# Fitting an antibody to a charged helical surface

Lysines, a glutamate and glutamines share this site with exposed leucines, isoleucines and a tyrosine. A binder has to cover the greasy side chains without stranding the polar ones beside them. The target was an HTH cro/C1-type domain-containing protein from Bdellovibrio, possibly just one domain of it, and the binder was an antibody Fv. Every structure and binding outcome here came from prediction, not measurement.

Target: MRITGASQLAEEVRKIRKEQGITSEKLGQYADLSRYAVLNFENQKSDIKLSTLLKILKLCNIEIYIKVKSK

Starting design: VH: QVQLVESGPEMRKPGESLKISCKTSGYSFTDYAIAWVRQLPGKGLQWMGIIDPELNLKRYHPSVQGHVTMSTDSSLTTAYLQWSSLKASDTGIYYCARNLGPGSLFSSFESWGQGTLVTVSS VL: DIQLTQSPDSLAVSLGERATINCKSSQSVLNKYNKKNYLAWYQHKSGQPPKLLFFWASTRASGVSDRFSGSGSGTDFTLTIDNLQAEDVALYYCQHYFVLEINFGQGTKLEIK

Predicted structure:
Amino acid sequence: MRITGASQLAEEVRKIRKEQGITSEKLGQYADLSRYAVLNFENQKSDIKLSTLLKILKLCNIEIYIKVKSK
Amino acid sequence: QVQLVESGPEMRKPGESLKISCKTSGYSFTDYAIAWVRQLPGKGLQWMGIIDPELNLKRYHPSVQGHVTMSTDSSLTTAYLQWSSLKASDTGIYYCARNLGPGSLFSSFESWGQGTLVTVSS
Amino acid sequence: DIQLTQSPDSLAVSLGERATINCKSSQSVLNKYNKKNYLAWYQHKSGQPPKLLFFWASTRASGVSDRFSGSGSGTDFTLTIDNLQAEDVALYYCQHYFVLEINFGQGTKLEIK
């Protein structure tokens, strides 16, 4: 999937987390975040560190790829 | 071939420190999480925790949280389990195990170490 | 947390017969989106590490005899061993890995009658 912005990425992460049956509380527990910090990220109400984002992606079994635009 | 080779048997007294190791080979160390699973005398298998070497993500079972420390050294392709102060109730067999598939933290365990016998008595 | 309860705690079965071991979870371990049950089975023989038998409830691990089968869904799971052999004497454990959690069942001891 091509990501065009932070809000879209956060929404896709939320969707994938829910699809796997992972609660925001459980995800927060392992990422050292409150459940409210998880929800605030998913709704793009706050920034998070890149290291925290990578932990969230790993816990949700999400891989990301980068591609240099050709156009 | 995937191999997990644990350090040898240990005998200690209560209050002593101990660090046991799980040397891995035959795969990309940072691609798979390592779990520690113990069997205390007369008990079944108990999951102690899991560590992801890539991001250093850790999860401990509540019964051992604060009592043990898991760590890894990717240059040595080795996982460690460590106590700062052993108890007699820590006597048992300690297994390391590798996750079934890459990229997952919570999984079933395909490859296992041979087990490390830890005996803690006065 | 999701607890796993095995039944029976021990059983004795005659050579050549069928052994049946049940595992019940306190909550469903079925992911409704990918339709996979996040449950595994292990054989643990004295003096050896545990051996993975099944994952996703019914997917056979490498090197596991076709006399073994795993079945069930949601909260109720079964390990079946047909044509029981002496080498099958062991402890058997179920394990779940659902919703960022890992627990083992208490184990079932299988003996020859």

Numbering runs sequentially along each chain. Binder residues carry VH or VL, and unlabelled residues belong to the target.

In the starting model, VH D52 and VH E54 formed salt bridges with K58, while VH L55 and VH L57 lay along its helix. VH R59, VH F106 and VL L100 gathered around Y30. VL E101 paired with K26, and VL Y33 rested against E19. Each variant was built on, and compared with, the best design so far.

## 1. VH S104Y and VL L100K

The variant combining VH S104Y and VL L100K ranked worse and was dropped. VH S104 had only grazed N61, but VL L100 had nestled against I22, K26 and Y30, with a backbone hydrogen bond to Y30. The new complex could not be placed reliably. A lysine in that largely nonpolar niche, beside K26, was a plausible culprit, though the tyrosine could also have contributed.

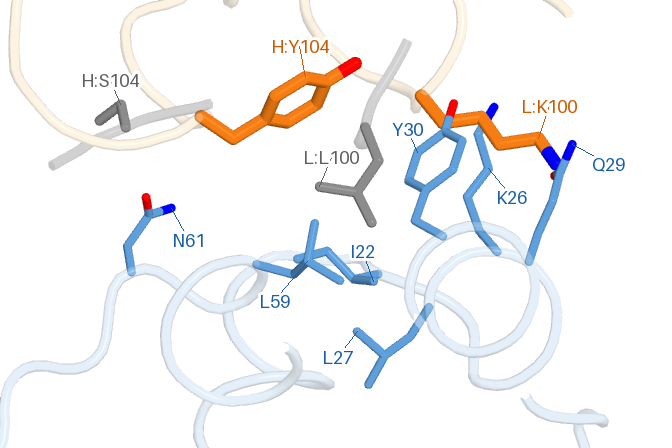
VL L100K and VH S104Y laid onto the earlier pose near I22, K26, Y30 and N61, with old side chains gray, new ones orange and target residues blue. These views use one predicted model apiece and draw its polar contacts as dashes; only those that persist from model to model count as bonds in the text.

## 2. VH L55F, G103A and S104R, with VL Y33W

With VH L55F, VH G103A, VH S104R and VL Y33W, computed binding stayed about level. VH F55 covered L54, K55 and K58 as leucine had, and VH position 103 remained marginal. VH R104 gained a hydrogen bond to N61, while VL W33 added one to E19 and reached I16. These extra contacts brought no net benefit, and the mutations were left behind.

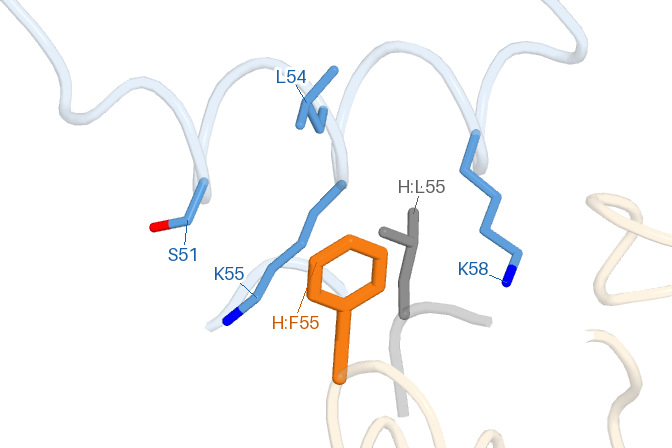
VH L55F beside L54, K55 and K58.

## 3. VH L57R and L105K, with VL F98L and V99L

Together, VH L57R, VH L105K, VL F98L and VL V99L were expected to reduce affinity sharply and were discarded. VH L57 had lain against K55, K58 and L59, and VL V99 against G21. VH L105 and VL F98 had merely brushed L59 and Q20, respectively. No dependable pose emerged. Positive charges near the target's lysines may have been repelled, but no single mutation could be blamed.

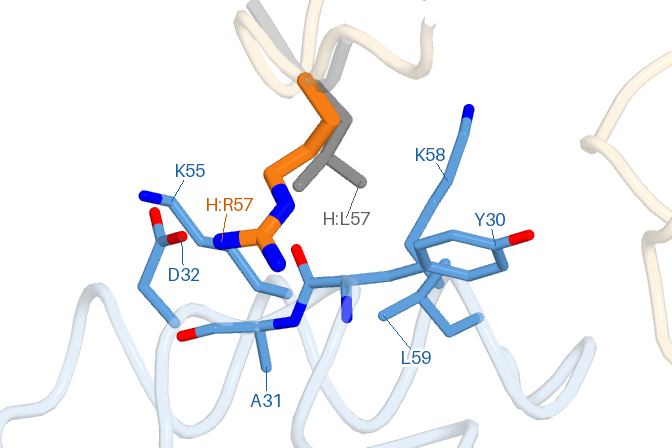
VH L57R laid onto the earlier pose, near Y30, K55, K58 and L59.

## 4. VL L100V

VL L100V ranked about the same and was not kept. The shorter valine held Y30 but lost I22, K26 and the backbone hydrogen bond. The contacts of VH F106 with Y30 and VL V99 with G21 also disappeared, as did the VL E101 salt bridge. The contacts did not explain why this cost so little.

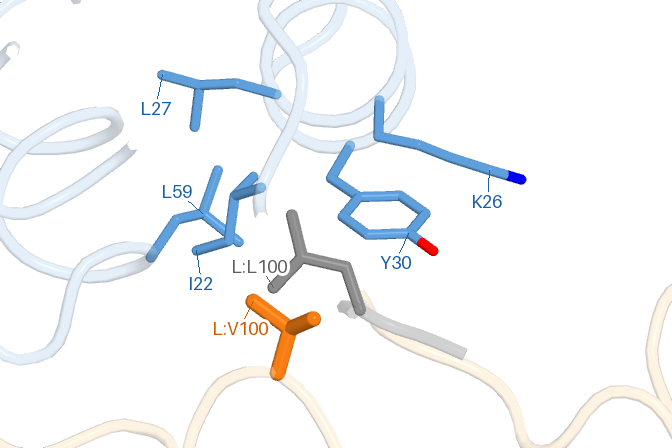
VL L100V among I22, K26, L27, Y30 and L59.

## 5. VL F98V

Computed binding hardly moved with VL F98V, so phenylalanine stayed. The ring had only skimmed Q20, and valine made no consistent contact. VH F106 slipped off Y30, VL V99 off G21 and VL L100 off K26. The ring seemed dispensable at this stage.

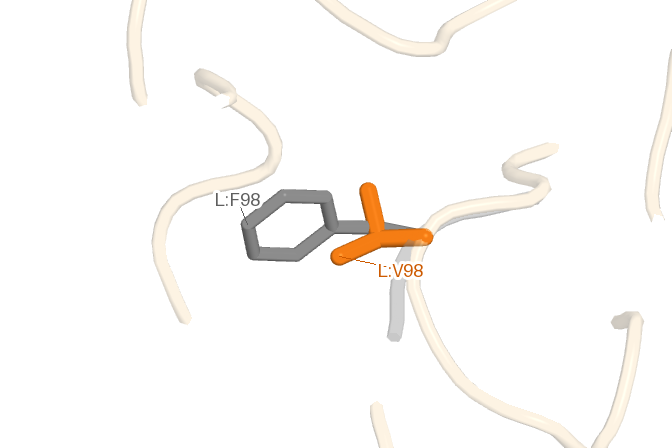
VL F98V, with the old binder laid onto the new pose and no target residue close enough to draw.

## 6. VH R59K and VL F98Y

VH R59K with VL F98Y was expected to leave affinity essentially unchanged, and neither was adopted. VH K59 still leaned on Y30 but lacked the arginine's hydrogen bond to it, suggesting that this bond was not critical. VL Y98 stayed as peripheral to Q20 as phenylalanine had been.

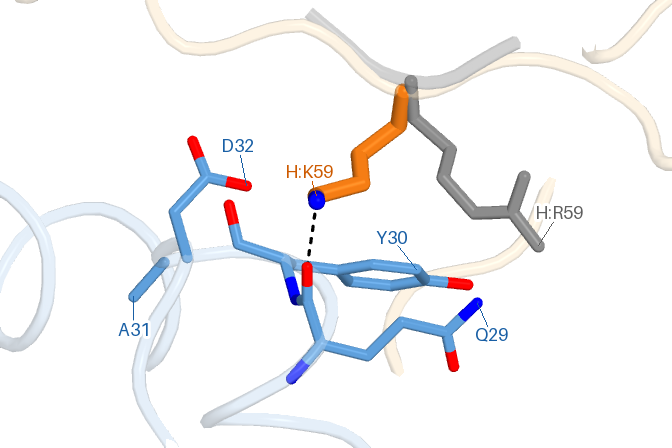
VH R59K near Q29 and Y30.

## 7. VH G103N and L105F, with VL N31S and Y33F

The set of VH G103N, VH L105F, VL N31S and VL Y33F ranked level and was set aside. VH F105 settled against K58 and L59, and VL F33 spread from E19 to I16 and Q20. VH N103 remained marginal, and VL S31 lost the asparagine's faint contacts. Meanwhile VH F106 moved from Y30 to L59, VL V99 left G21, and VL L100 lost its backbone hydrogen bond. Gains and losses may have cancelled.

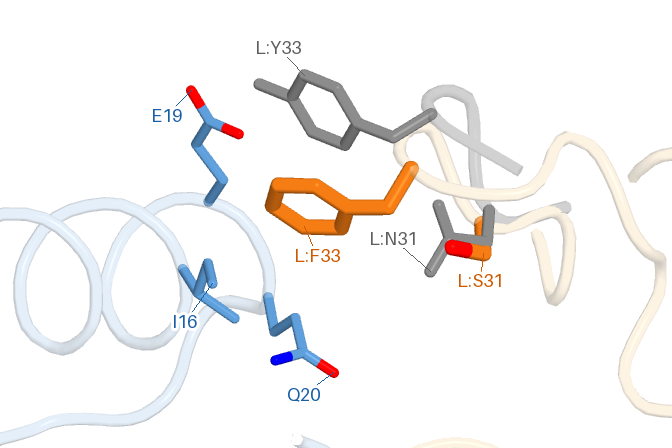
VL Y33F and VL N31S near I16, E19 and Q20, with the old binder laid onto the new pose.

## 8. VL L100I

VL L100I made no appreciable difference to computed binding, and leucine remained. Isoleucine retained I22 and Y30 but gave up K26 and the backbone hydrogen bond, while VH F106 and VL V99 again lost their contacts. Taken with the valine result, this suggested that the niche tolerated several aliphatic shapes.

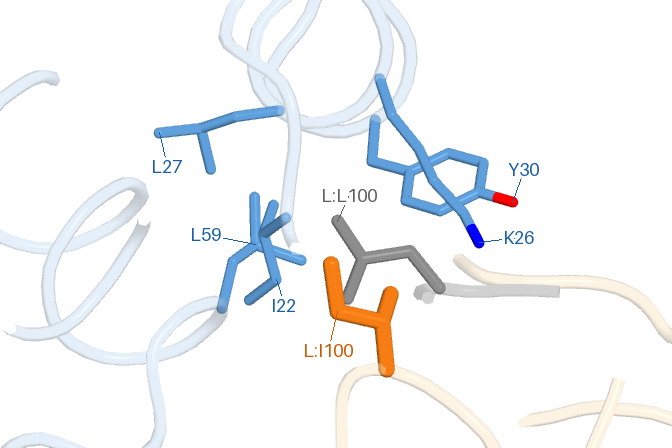
VL L100I beside I22, K26 and Y30.

## 9. VH F106L and VL N34Y

Computed binding went up greatly with VH F106L and VL N34Y, and this became the best design so far. VH L106 lay against Y30 as phenylalanine had. VL Y34 just reached Q20 and N61, where asparagine had made no steady contact. Elsewhere, VH R59 gained a hydrogen bond to Q29, and VL Y33 extended to Q20. The Fv may have seated more comfortably, but the direct changes were modest and neither mutation was tested alone.

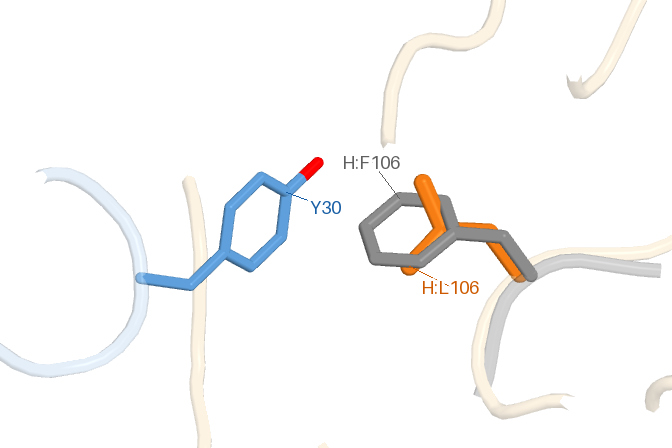
VH F106L next to Y30.

## 10. VL V99N

On its own, VL V99N was expected to enhance affinity substantially, and it was carried forward. Valine had simply rested on G21. Asparagine hydrogen-bonded to both the side chain and backbone of T23 and lay against T23 and K26. A short amide can donate and accept hydrogen bonds, which probably suited this exposed loop. VL K32 and VL Y33 also gained backbone-to-backbone hydrogen bonds with E19, and VH S104 bonded to N61, although VH L55 lost L54.

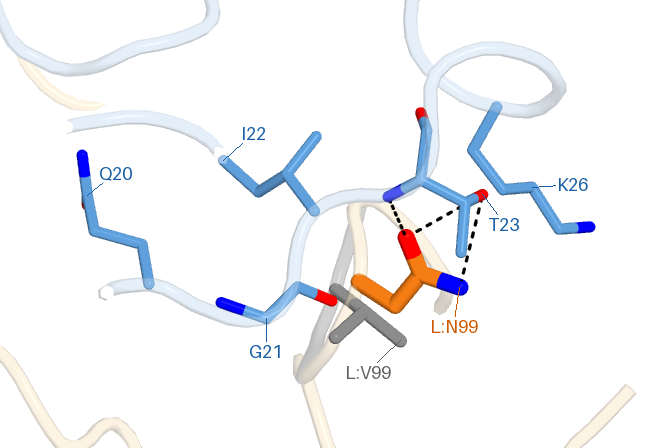
VL V99N beside G21, T23 and K26.

## 11. VL Y33R

VL Y33R ranked much the same and was not retained. Arginine preserved the backbone bond to E19 and the contacts with E19 and Q20, adding I16 and a salt bridge to E19. An exposed ion pair may barely repay the cost of shedding water. Like the earlier tryptophan and phenylalanine variants, this pointed to a permissive position.

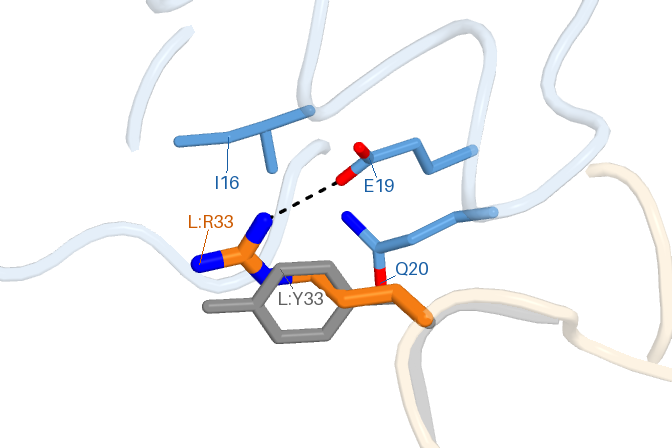
VL Y33R near I16, E19 and Q20.

## 12. VH L106R and VL N99I

Computed binding went down steeply for VH L106R with VL N99I, and both were dropped. VH R106 left Y30 to hydrogen-bond with Q20 and the backbone of L59 and C60. VL I99 lost the T23 bonds and only grazed Q20. VH L105 shifted from Y30 to K58 and L59, and a salt bridge between VL D1 and K26 vanished. The new bonds apparently could not compensate, though each mutation's share was unresolved.

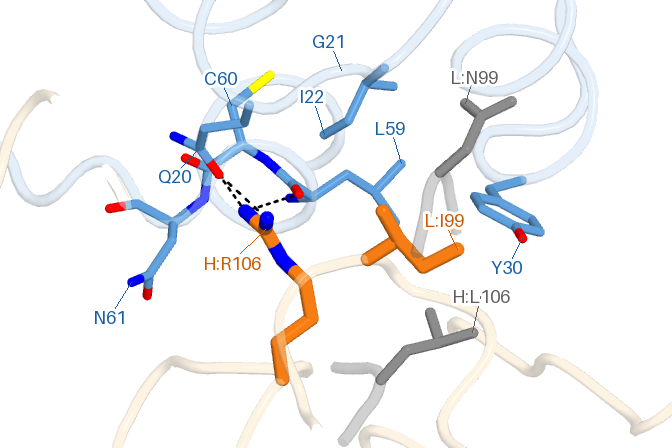
VH L106R and VL N99I amid Q20, G21, Y30, L59 and C60.

## 13. VH D52G and VL N99Q

Pairing VH D52G with VL N99Q gave a variant that ranked far worse and went no further. Glycine removed the aspartate's salt bridge to the target's K58, and VH E54 lost its bridge too. VL Q99, one methylene longer than asparagine, bonded to the G21 backbone instead of T23. Either disruption could have driven the decline.

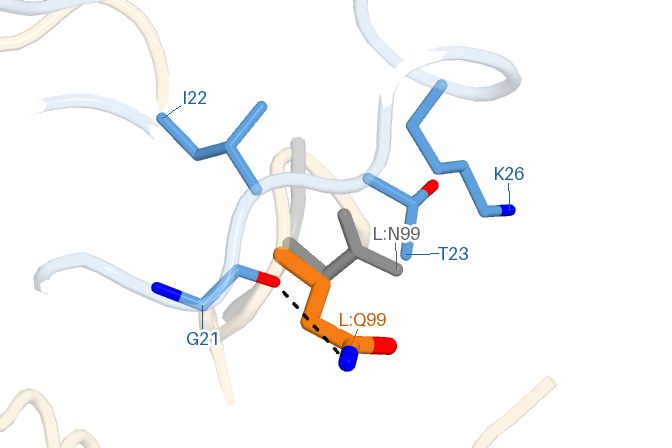
VL N99Q near G21, T23 and K26.

## 14. VH K58M

Predicted affinity held steady with VH K58M, which was not taken forward. Both lysine and methionine made only glancing contact with Y30, so the charge here probably mattered little.

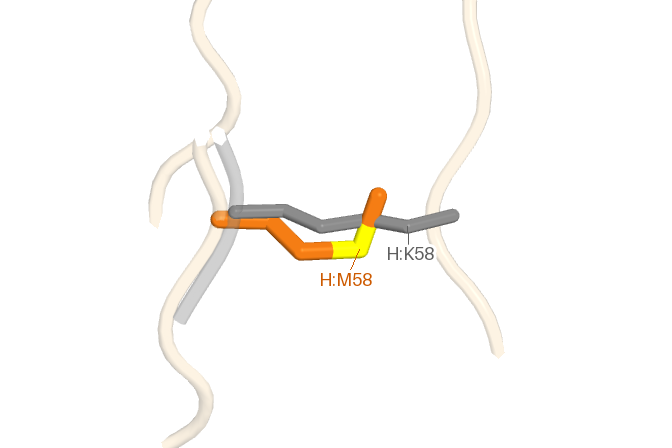
VH K58M, with no target residue close enough to draw.

## 15. VH N56G, L57I and L105I, with VL Y38F

The variant carrying VH N56G, VH L57I, VH L105I and VL Y38F ranked better and was kept. VH I57 retained K55 and L59 and added Y30. VH I105 lay against K58 and L59, where leucine had contacted Y30, and VH L55 regained L54. VH position 56 and VL position 38 made no steady target contact before or after. Snugger aliphatic packing may have helped, but indirect effects on loop shape could not be excluded.

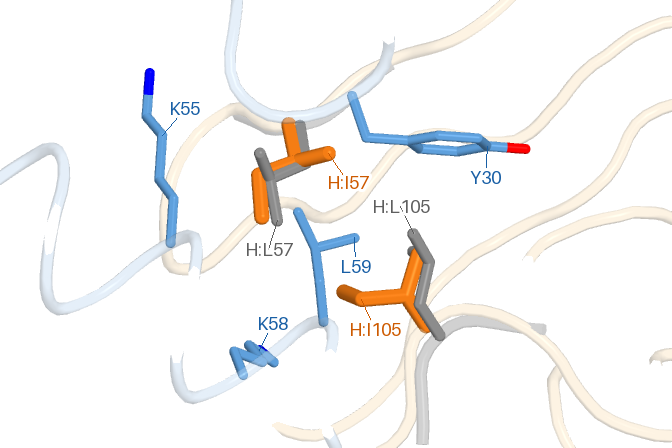
VH L57I and VH L105I against Y30, K55, K58 and L59.

## The resulting design

Variant 15 was the best overall, ranking far above the start with a confidently predicted interface. It carried VH N56G, L57I, L105I and F106L, along with VL N34Y, Y38F and V99N.

Final design: VH: QVQLVESGPEMRKPGESLKISCKTSGYSFTDYAIAWVRQLPGKGLQWMGIIDPELGIKRYHPSVQGHVTMSTDSSLTTAYLQWSSLKASDTGIYYCARNLGPGSILSSFESWGQGTLVTVSS VL: DIQLTQSPDSLAVSLGERATINCKSSQSVLNKYYKKNFLAWYQHKSGQPPKLLFFWASTRASGVSDRFSGSGSGTDFTLTIDNLQAEDVALYYCQHYFNLEINFGQGTKLEIK

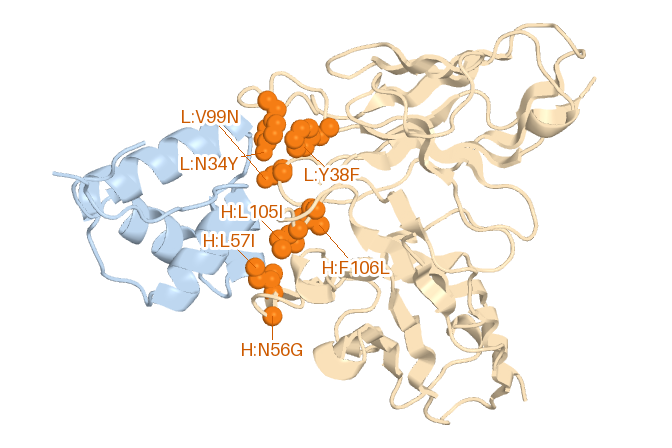
The final complex, with the target pale blue, the binder pale orange and side chains that differ from the start as orange spheres.

## What this target wants from a binder

The predictions favored aliphatic side chains at VH 55, 57, 105 and 106 and VL 100, covering Y30, L59, I22 and the nonpolar stems of nearby lysines. Around that patch, the best model placed carboxylates at VH 52 and 54 for the target's K58, and at VL 1 and 101 for K26. The clearest single preference was asparagine at VL 99, hydrogen-bonded to T23. VL 33 held E19 through its backbone and accepted varied large side chains.

The predictions argued against positive charge at VH 57, 105 or 106 or VL 100, against removing VH D52, and against replacing VL N99, even with glutamine. Each warning came from combined mutations, so none was isolated. Extra contacts at the rim did not by themselves ensure a gain in predicted affinity.